Engineer: The target is a nuclear transport factor 2 family protein from Alphaproteobacteria, possibly a single domain of it.

Target sequence: MQSCKLPARHPQLDPHYRRPGIVNAIDALAIVRQYHEVLNAFDVNLVKPLIAPDATYHSPAIGVLAGREAILQSMSTYFAEYPDQHSFDDSMELVAPQVVRSAWRLAATSRSSGKAFRRAGVEHVTLNDQGQILRVEVSDT

Starting minibinder, 83 residues: ERVLSFEDLVKIYKEVLREGRDEKEDPFELLLEELRKKYGKKAEEEEKRLRERYKRYEGYRAIIKLAYKRALREYREEKKREQ

Structure prediction before any mutation:
């Protein structure tokens, strides 16, 4: 019997259709993983080209930082206090076009007090079409 | 997982530098040469994918540049300590 014959004028209804110009899923995961590793292995000031000029960073501890320079300044201040901070991604997955969710754990030691510091949380990273970080949204768990 | 980590990239570039390659060579082409050495013809599909990534994404181009810059810094520090 007959099935539906409606013309496929809507590409989003085709499960094999992919929008041109969107960051590939495998590339998005690679970029975000490498971004996290750059932070662990690298001076925060050298991370600048990975961040879009109009990026925003959102976390409960900091609130909202608007713009690459504000984000870099905050990172510089943070890593000056926690120079041994190291994080691990327990999982990463693409949850929307150009949005990667990671579950992470970190450990650090306060340079000024010597106190150990550990956190775990979830982060959503949105990439722009150039593969740069456009938005980071942290939520503690 | 088939994605090279940032630390993997740094290690690859340090190996390349230890082999005496010119610091002015294109880091991305050096990466592709090393993958071909290690995996032979089986690297062809990955090479194609990486060239598209490198062509399309400024963020990825920046990652490659940073990995090479870090490897160069560490290589120079290693050479100082050997003396």
């Amino acid at each position: 019997m007959q099935s539906c014959k409606l013309p496929a004028r809507h590409p989003q209804l085709d499960p094999h259709y992919r929008r041109p110009g969107i960051v590939n899923a495998i590339d998005a995961l690679a970029i975000v993983r490498q971004y996290h590793e750059v932070l662990n292995a690298f001076d925060v000031n050298l991370v600048k080209p990975l961040i879009a000029p109009d990026a925003t960073y959102h976390s409960p501890a900091i609130g909202v930082l608007a713009g690459r320079e504000a984000i870099l300044q905050s990172m510089s201040t943070y890593f000056a206090e926690y120079p041994d901070q190291h994080s691990f991604d327990d999982s990463m997955e693409l949850v929307a076009p150009q949005v990667v969710r990671s579950a992470w754990r970190l450990a650090a030691t306060s340079r000024s007090s010597g106190k150990a510091f550990r956190r775990a949380g979830v982060e959503h990273v949105t990439l722009n079409d150039q593969g740069q970080i456009l938005r980071v949204e942290v939520s503690d768990t | 997982e088939r994605v090279l980590s940032f630390e993997d990239l740094v290690k690859i570039y340090k190996e390349v530098l230890r082999e005496g390659r010119d610091e002015k060579e294109d880091p991305f082409e050096l990466l592709l040469e090393e993958l071909r050495k290690k995996y032979g013809k089986k690297a062809e599909e990955e090479e194609k994918r990486l060239r598209e990534r490198y062509k399309r994404y400024e963020g990825y181009r920046a990652i490659i540049k940073l990995a090479y810059k870090r490897a160069l810094r560490e290589y120079r520090e290693e050479k100082k300590r050997e003396q």

Where is the site?

Analyst: It covers a helical face of the target, including D27, A30, I31, Q34, E37, V38, A41, L46, P49 and L50, along with loop residues such as V23, D43 and Q130 and strand residues G131 and Q132. All structures and outcomes here are model predictions, so experiments could tell a different story.

Engineer: What does F28L do in the binder's second helix?

Analyst: The candidate ranks about level with the start, which remains the current lead. Neither has a reliably placed binding pose, so contacts say nothing about trading this aromatic ring for leucine.

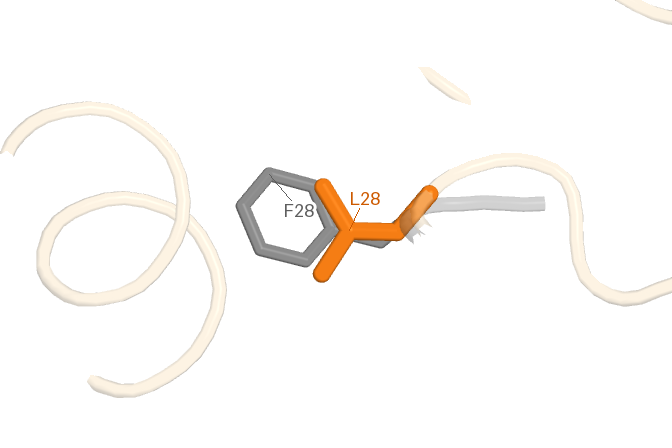
Close-up of F28L, with no target residue near enough to draw; close-ups show the old side chain in gray, the new one in orange and target residues in blue. Here and below, any dashes link polar atoms that lie close in one sampled model; the text goes by what most predictions agree on, which may be fewer bonds.

Engineer: How about E7R/R53S/R70L, in helices 1, 3 and 4?

Analyst: It ranks lower and is dropped. One charge is reversed and two arginines are removed, but the pose is still uncertain and no single substitution can be blamed.

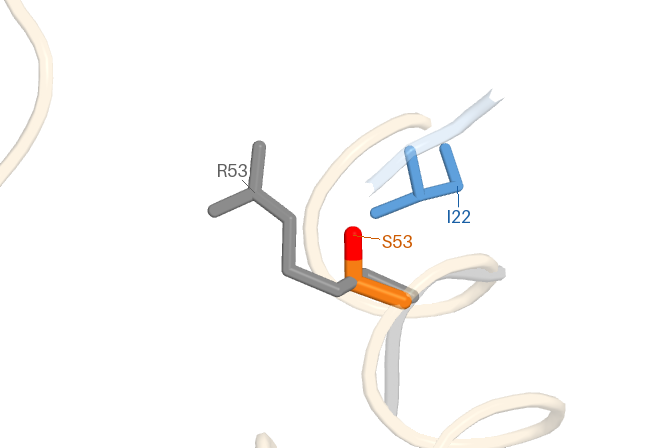
R53S near target I22, with the old binder overlaid on the new pose.

Engineer: And E1G/K11E/R70L?

Analyst: The predicted effect is negative, so the start stays. This removes the N-terminal side chain, reverses a charge in helix 1 and adds leucine to helix 4. With no dependable pose, the contacts offer no explanation.

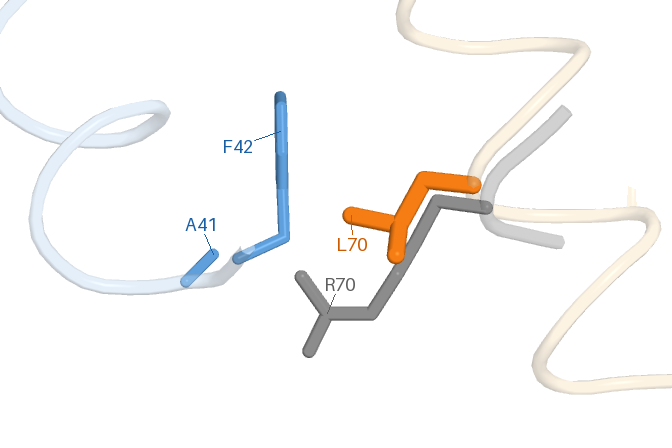
R70L with target A41 and F42.

Engineer: What happens with E7R/L66A/L72K?

Analyst: This candidate ranks higher and becomes the current lead. A credible pose appears, with binder A66 in helix 4 resting against target L46. Neither R7 nor K72, also in helix 4, holds a consistent contact. Alanine may let the helix approach a hydrophobic patch more closely than leucine does, but the three substitutions arrive together, so none can take the credit.

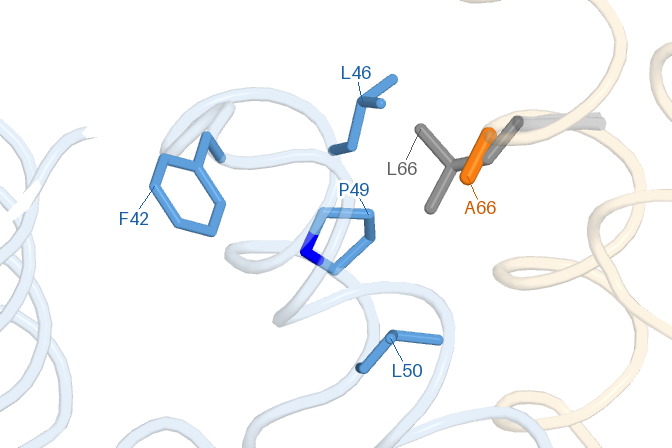
L66A with target F42, L46, P49 and L50.

Engineer: What does K65D do, one residue before that alanine?

Analyst: Its predicted effect is positive, and it joins the current lead. Neither lysine nor aspartate engages the target steadily, so contacts do not explain the gain. Reversing the charge might ease repulsion within the lysine- and arginine-rich helix 4, though that is conjecture.

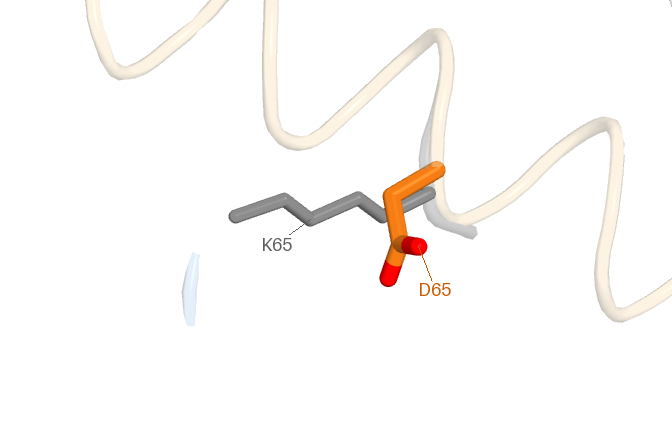
K65D, with no target residue within drawing range.

Engineer: How does R53Q fare in helix 3?

Analyst: It ranks far lower and is discarded. In the current lead, binder R53 lies against target D27 and forms a salt bridge with it. With glutamine, the pose becomes unreliable. Glutamine can donate hydrogen bonds but is shorter and neutral, which suggests that this design depends on arginine's reach and charge.

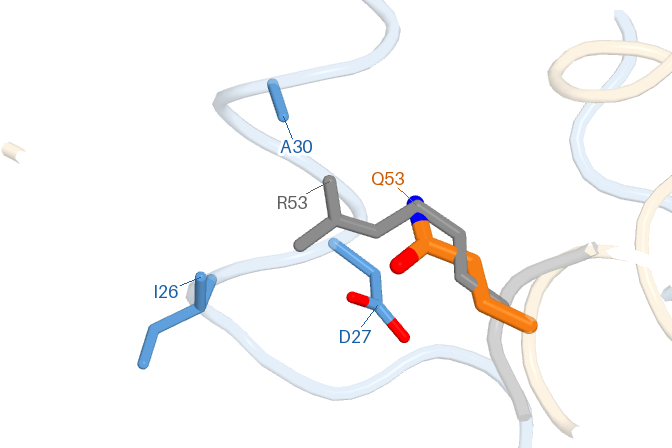
R53Q with target I26, D27 and A30.

Engineer: What about G59E, near the start of helix 4?

Analyst: The predicted effect is strongly negative, so glycine stays. Binder G59 makes a backbone-to-backbone hydrogen bond with target Q130, whereas the glutamate version has no trustworthy pose. Such a bond brings the main chains close together. A glutamate side chain probably finds no room there, and it may also disfavor a backbone shape that glycine allows.

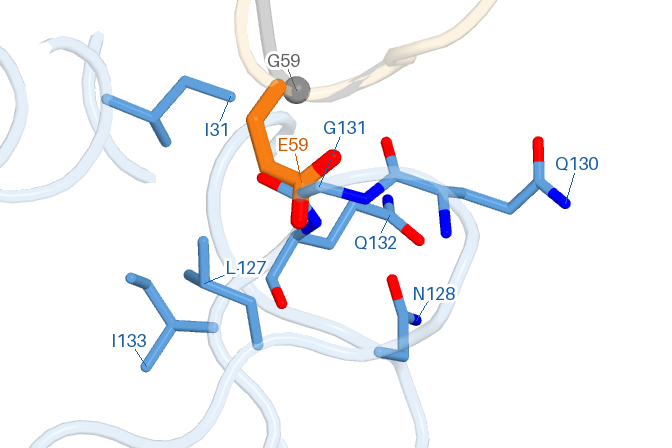
G59E overlaid on the earlier design's pose, with target I31, L127, N128 and Q130 through I133.

Engineer: And R56Y, in helix 3?

Analyst: That ranks lower, leaving the current lead unchanged. Binder R56 only grazes target I22, D129 and Q130, and tyrosine likewise skims P11, D129 and Q130. The ring finds no firm seat, but such faint contacts do little to explain the drop.

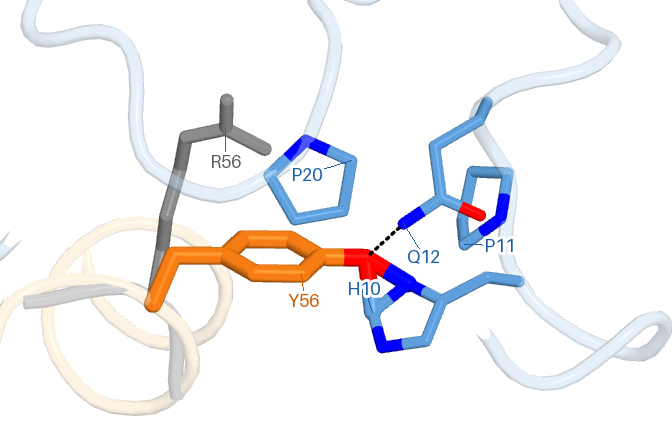
R56Y with target H10, P11, Q12 and P20, the old binder overlaid on the new pose.

Engineer: What comes of A62Y in helix 4?

Analyst: It ranks much lower and is set aside. Binder A62 nestles against target P49 and L50, and with tyrosine the prediction no longer settles on a pose. The likely reason is size: a methyl group fits where the helix lies close to these nonpolar residues, while an aromatic ring would push the surfaces apart.

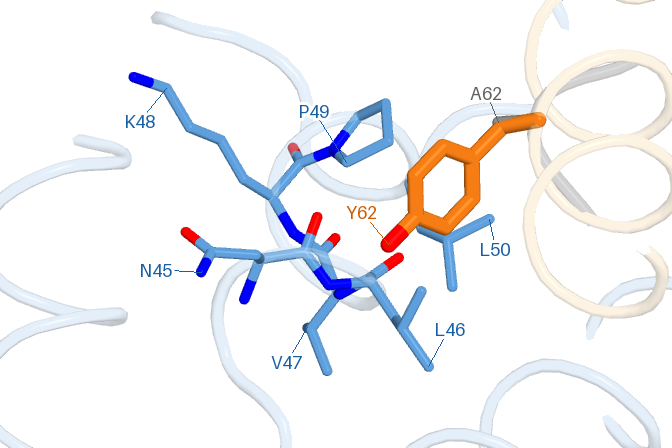
A62Y overlaid on the earlier design's pose, with target N45 through L50.

Engineer: What does R53S do on its own?

Analyst: It has a large negative predicted effect, so arginine is retained. The packing and salt bridge with target D27 give way to an uncertain pose. Serine, like glutamine, is polar but uncharged, which strengthens the inference that D27 favors a long, positive partner.

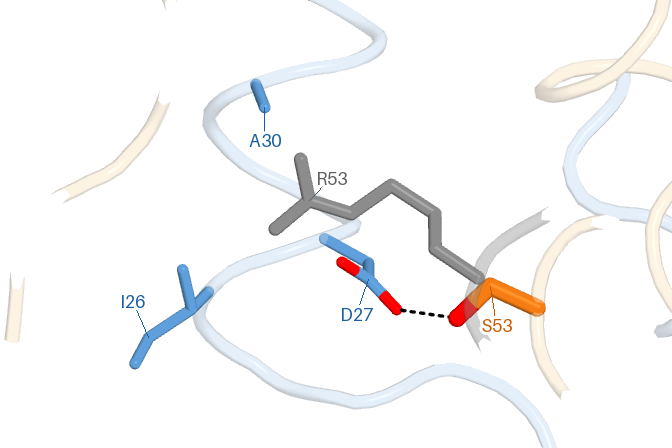
R53S with target I26, D27 and A30.

Engineer: How about R7K in helix 1?

Analyst: The predicted effect is roughly neutral, and the current lead keeps R7. Both basic side chains only brush target E37, so they look interchangeable at this edge. Elsewhere, binder Y57 gains a hydrogen bond to the backbone of target I22 and binder E58 settles against target Q132, without a clear benefit.

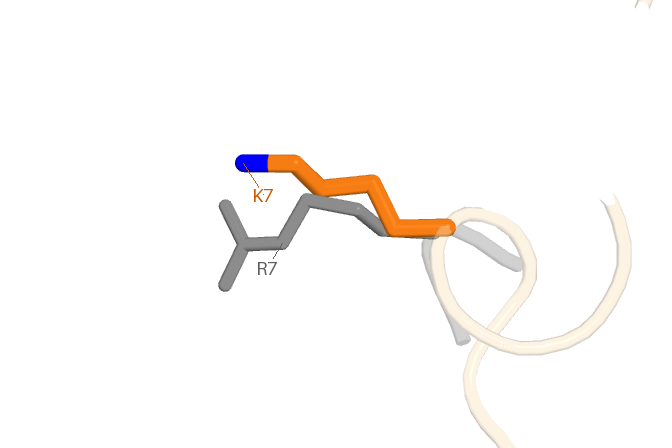
R7K, with no target residue close enough to appear.

Engineer: And R70L alone, in helix 4?

Analyst: It ranks far higher and becomes the current lead. Binder R70 makes only glancing contact with target A41 and L46, whereas leucine packs against L46. Binder E58 also comes to rest on target Q132. A nonpolar side chain plausibly suits this patch because it covers hydrophobic surface without burying a charge. The same substitution appears in two earlier candidates that rank lower, but those carry other changes and lack a defined pose.

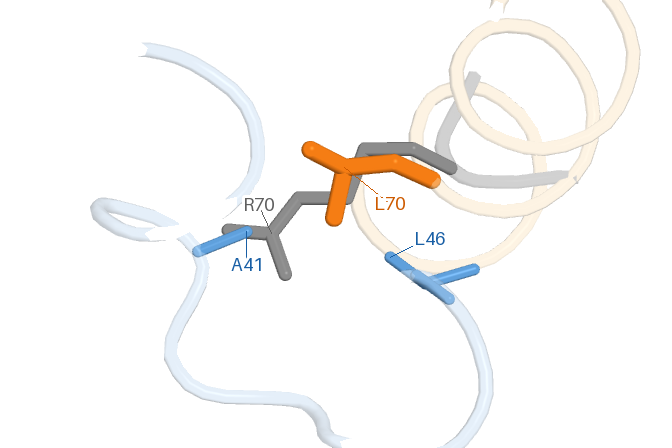
R70L with target A41 and L46.

Engineer: What does R53S do with L70 in place?

Analyst: The candidate ranks lower and is not kept, though the fall is smaller than before. Serine just reaches target D27, losing arginine's packing and salt bridge, and binder I63 loses its contact with target I31. However, binder R49 picks up a salt bridge with D27, and binder R73 gains a hydrogen bond to the backbone of target A41. The pose survives, perhaps because L70 steadies it and R49 partly stands in.

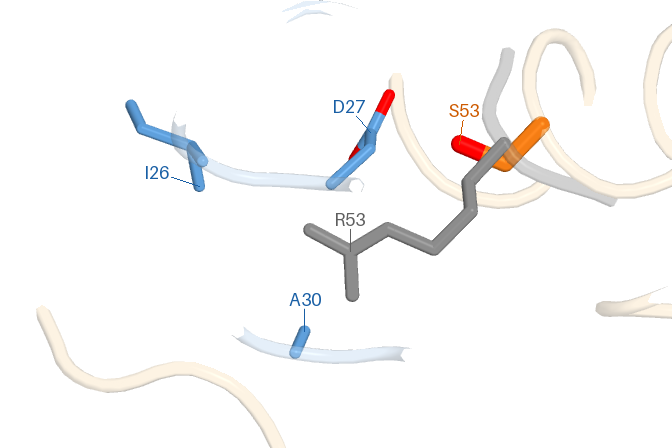
R53S beside target I26, D27 and A30.

Engineer: How does R7W/Y60H/L70E fare?

Analyst: Its predicted effect is negative, and none of the three is carried forward. Binder W7 spreads over target E37, N40 and A41, where arginine only skims E37. In helix 4, binder H60 packs against target D27 and I31, replacing tyrosine's light touch on I31 and Q34.

Binder E70, though, gives up leucine's packing and merely grazes target A41 and L46. Binder I63 also leaves target I31, and binder R73 loses its salt bridge with target D43. A charge on the hydrophobic patch is a plausible cost, but this candidate cannot separate the substitutions. Added packing evidently does not guarantee a higher rank.

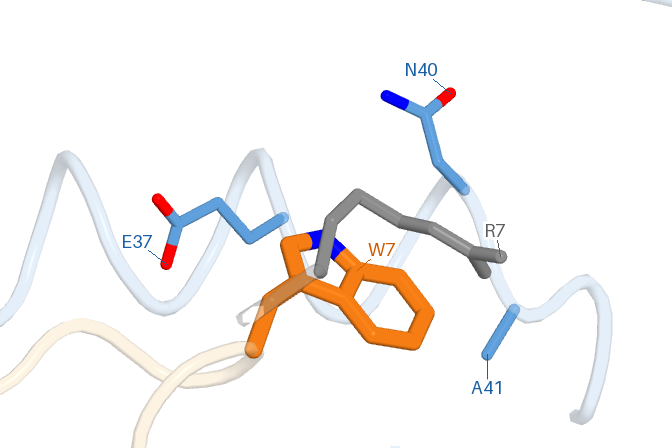
R7W with target E37, N40 and A41.

Engineer: What about L50P, in the binder's helix 3?

Analyst: It ranks higher and takes over as the current lead. Neither leucine nor proline here has a lasting contact with the target. Elsewhere, hydrogen bonds appear from the binder's R7 backbone to target E37, from binder Y57 to target D27, and from binder R73 to the backbone of target A41. Binder I63 loses its packing on target I31. Proline usually disrupts or bends a helix, so it may help indirectly by shifting how the binder sits. That would be specific to this fold.

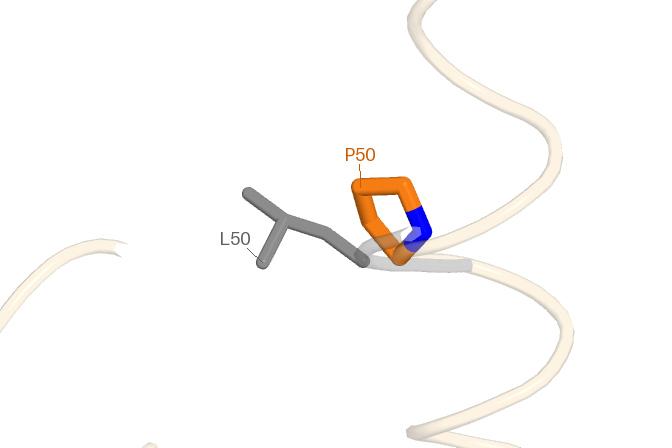
Binder L50P, with no target residue near enough to show.

Engineer: And V3L, in the N-terminal loop?

Analyst: This one ranks lower, so valine remains. Both side chains lie against target A30, but with leucine, binder R53 no longer packs on target D27. The longer side chain may disturb that nearby contact while adding little of its own.

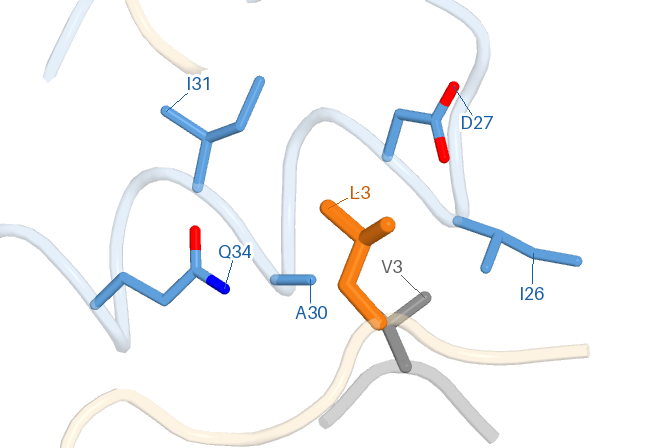
V3L with target I26, D27, A30, I31 and Q34.

Engineer: What does R56Y do in this background?

Analyst: The ranking hardly moves, and the current lead stands. Arginine skims target I22, while tyrosine skims P20, D129 and Q130. The binder loses the R7 backbone hydrogen bond to target E37, as well as the packing of Y57 on target Q130 and of L70 on target A41. Why those losses cost so little is unclear. In neither background does tyrosine find a firm contact or offer an advantage.

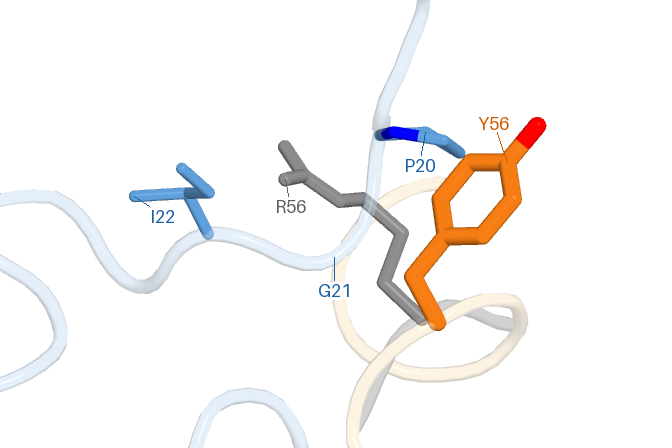
R56Y with target P20, G21 and I22.

Engineer: How does F6H fare in helix 1?

Analyst: It ranks about the same and is not adopted. Like phenylalanine, histidine lies across target Q34, E37 and V38 and keeps the backbone hydrogen bond to E37. Binder Y57 and I63 also gain packing on target I31. This partly polar surface seems to accept either flat ring.

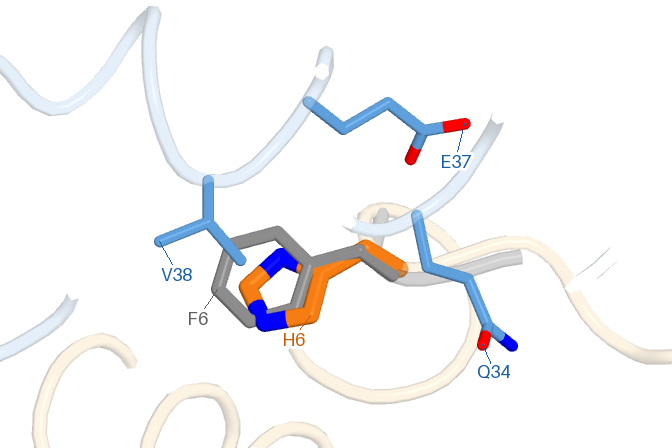
F6H with target Q34, E37 and V38.

Engineer: Which design is best overall?

Analyst: The one carrying E7R/L50P/K65D/L66A/R70L/L72K. It ranks far higher than the start and has a confidently predicted interface.

Final sequence: ERVLSFRDLVKIYKEVLREGRDEKEDPFELLLEELRKKYGKKAEEEEKRPRERYKRYEGYRAIIDAAYKLAKREYREEKKREQ

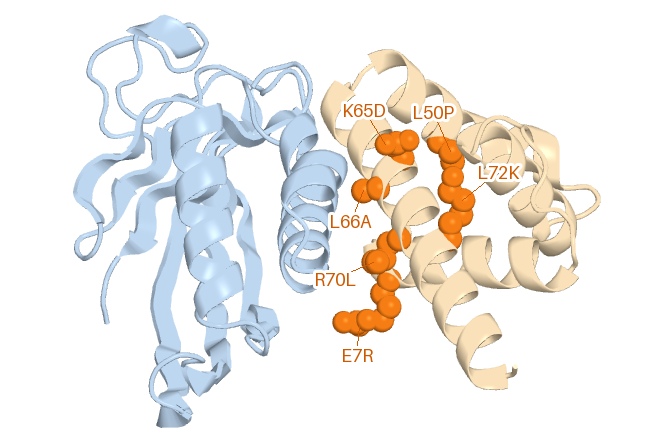
The whole final complex, with the target in pale blue, the binder in pale orange and side chains that differ from the start as orange spheres.

Engineer: So what does this target want from a binder?

Analyst: The predictions favor a helix lying close against the target's nonpolar patch. Small binder residues A62 and A66 meet target P49, L50 and L46, and a hydrophobic L70 packs by target A41. Binder I63 and K69 add packing, while R73 bonds to the target's A41 backbone and pairs with D43.

At target D27, they favor long, positive side chains: binder R53, supported by R49 and a hydrogen bond from Y57. Glycine at binder position 59 appears to allow the close approach through which it and E58 bond to the backbone of target Q130.

Near the binder's N-terminus, valine at position 3 suits target A30, the L4 backbone bonds to target Q34, and phenylalanine or histidine at position 6 covers target Q34, E37 and V38. Position 7 accepts arginine or lysine. Away from the target, D65 and P50 are favored in this binder, probably for indirect reasons.

The predictions argue against bulk at binder positions 59 and 62, a neutral replacement for R53, leucine at position 3 and, most likely, a charged side chain at position 70.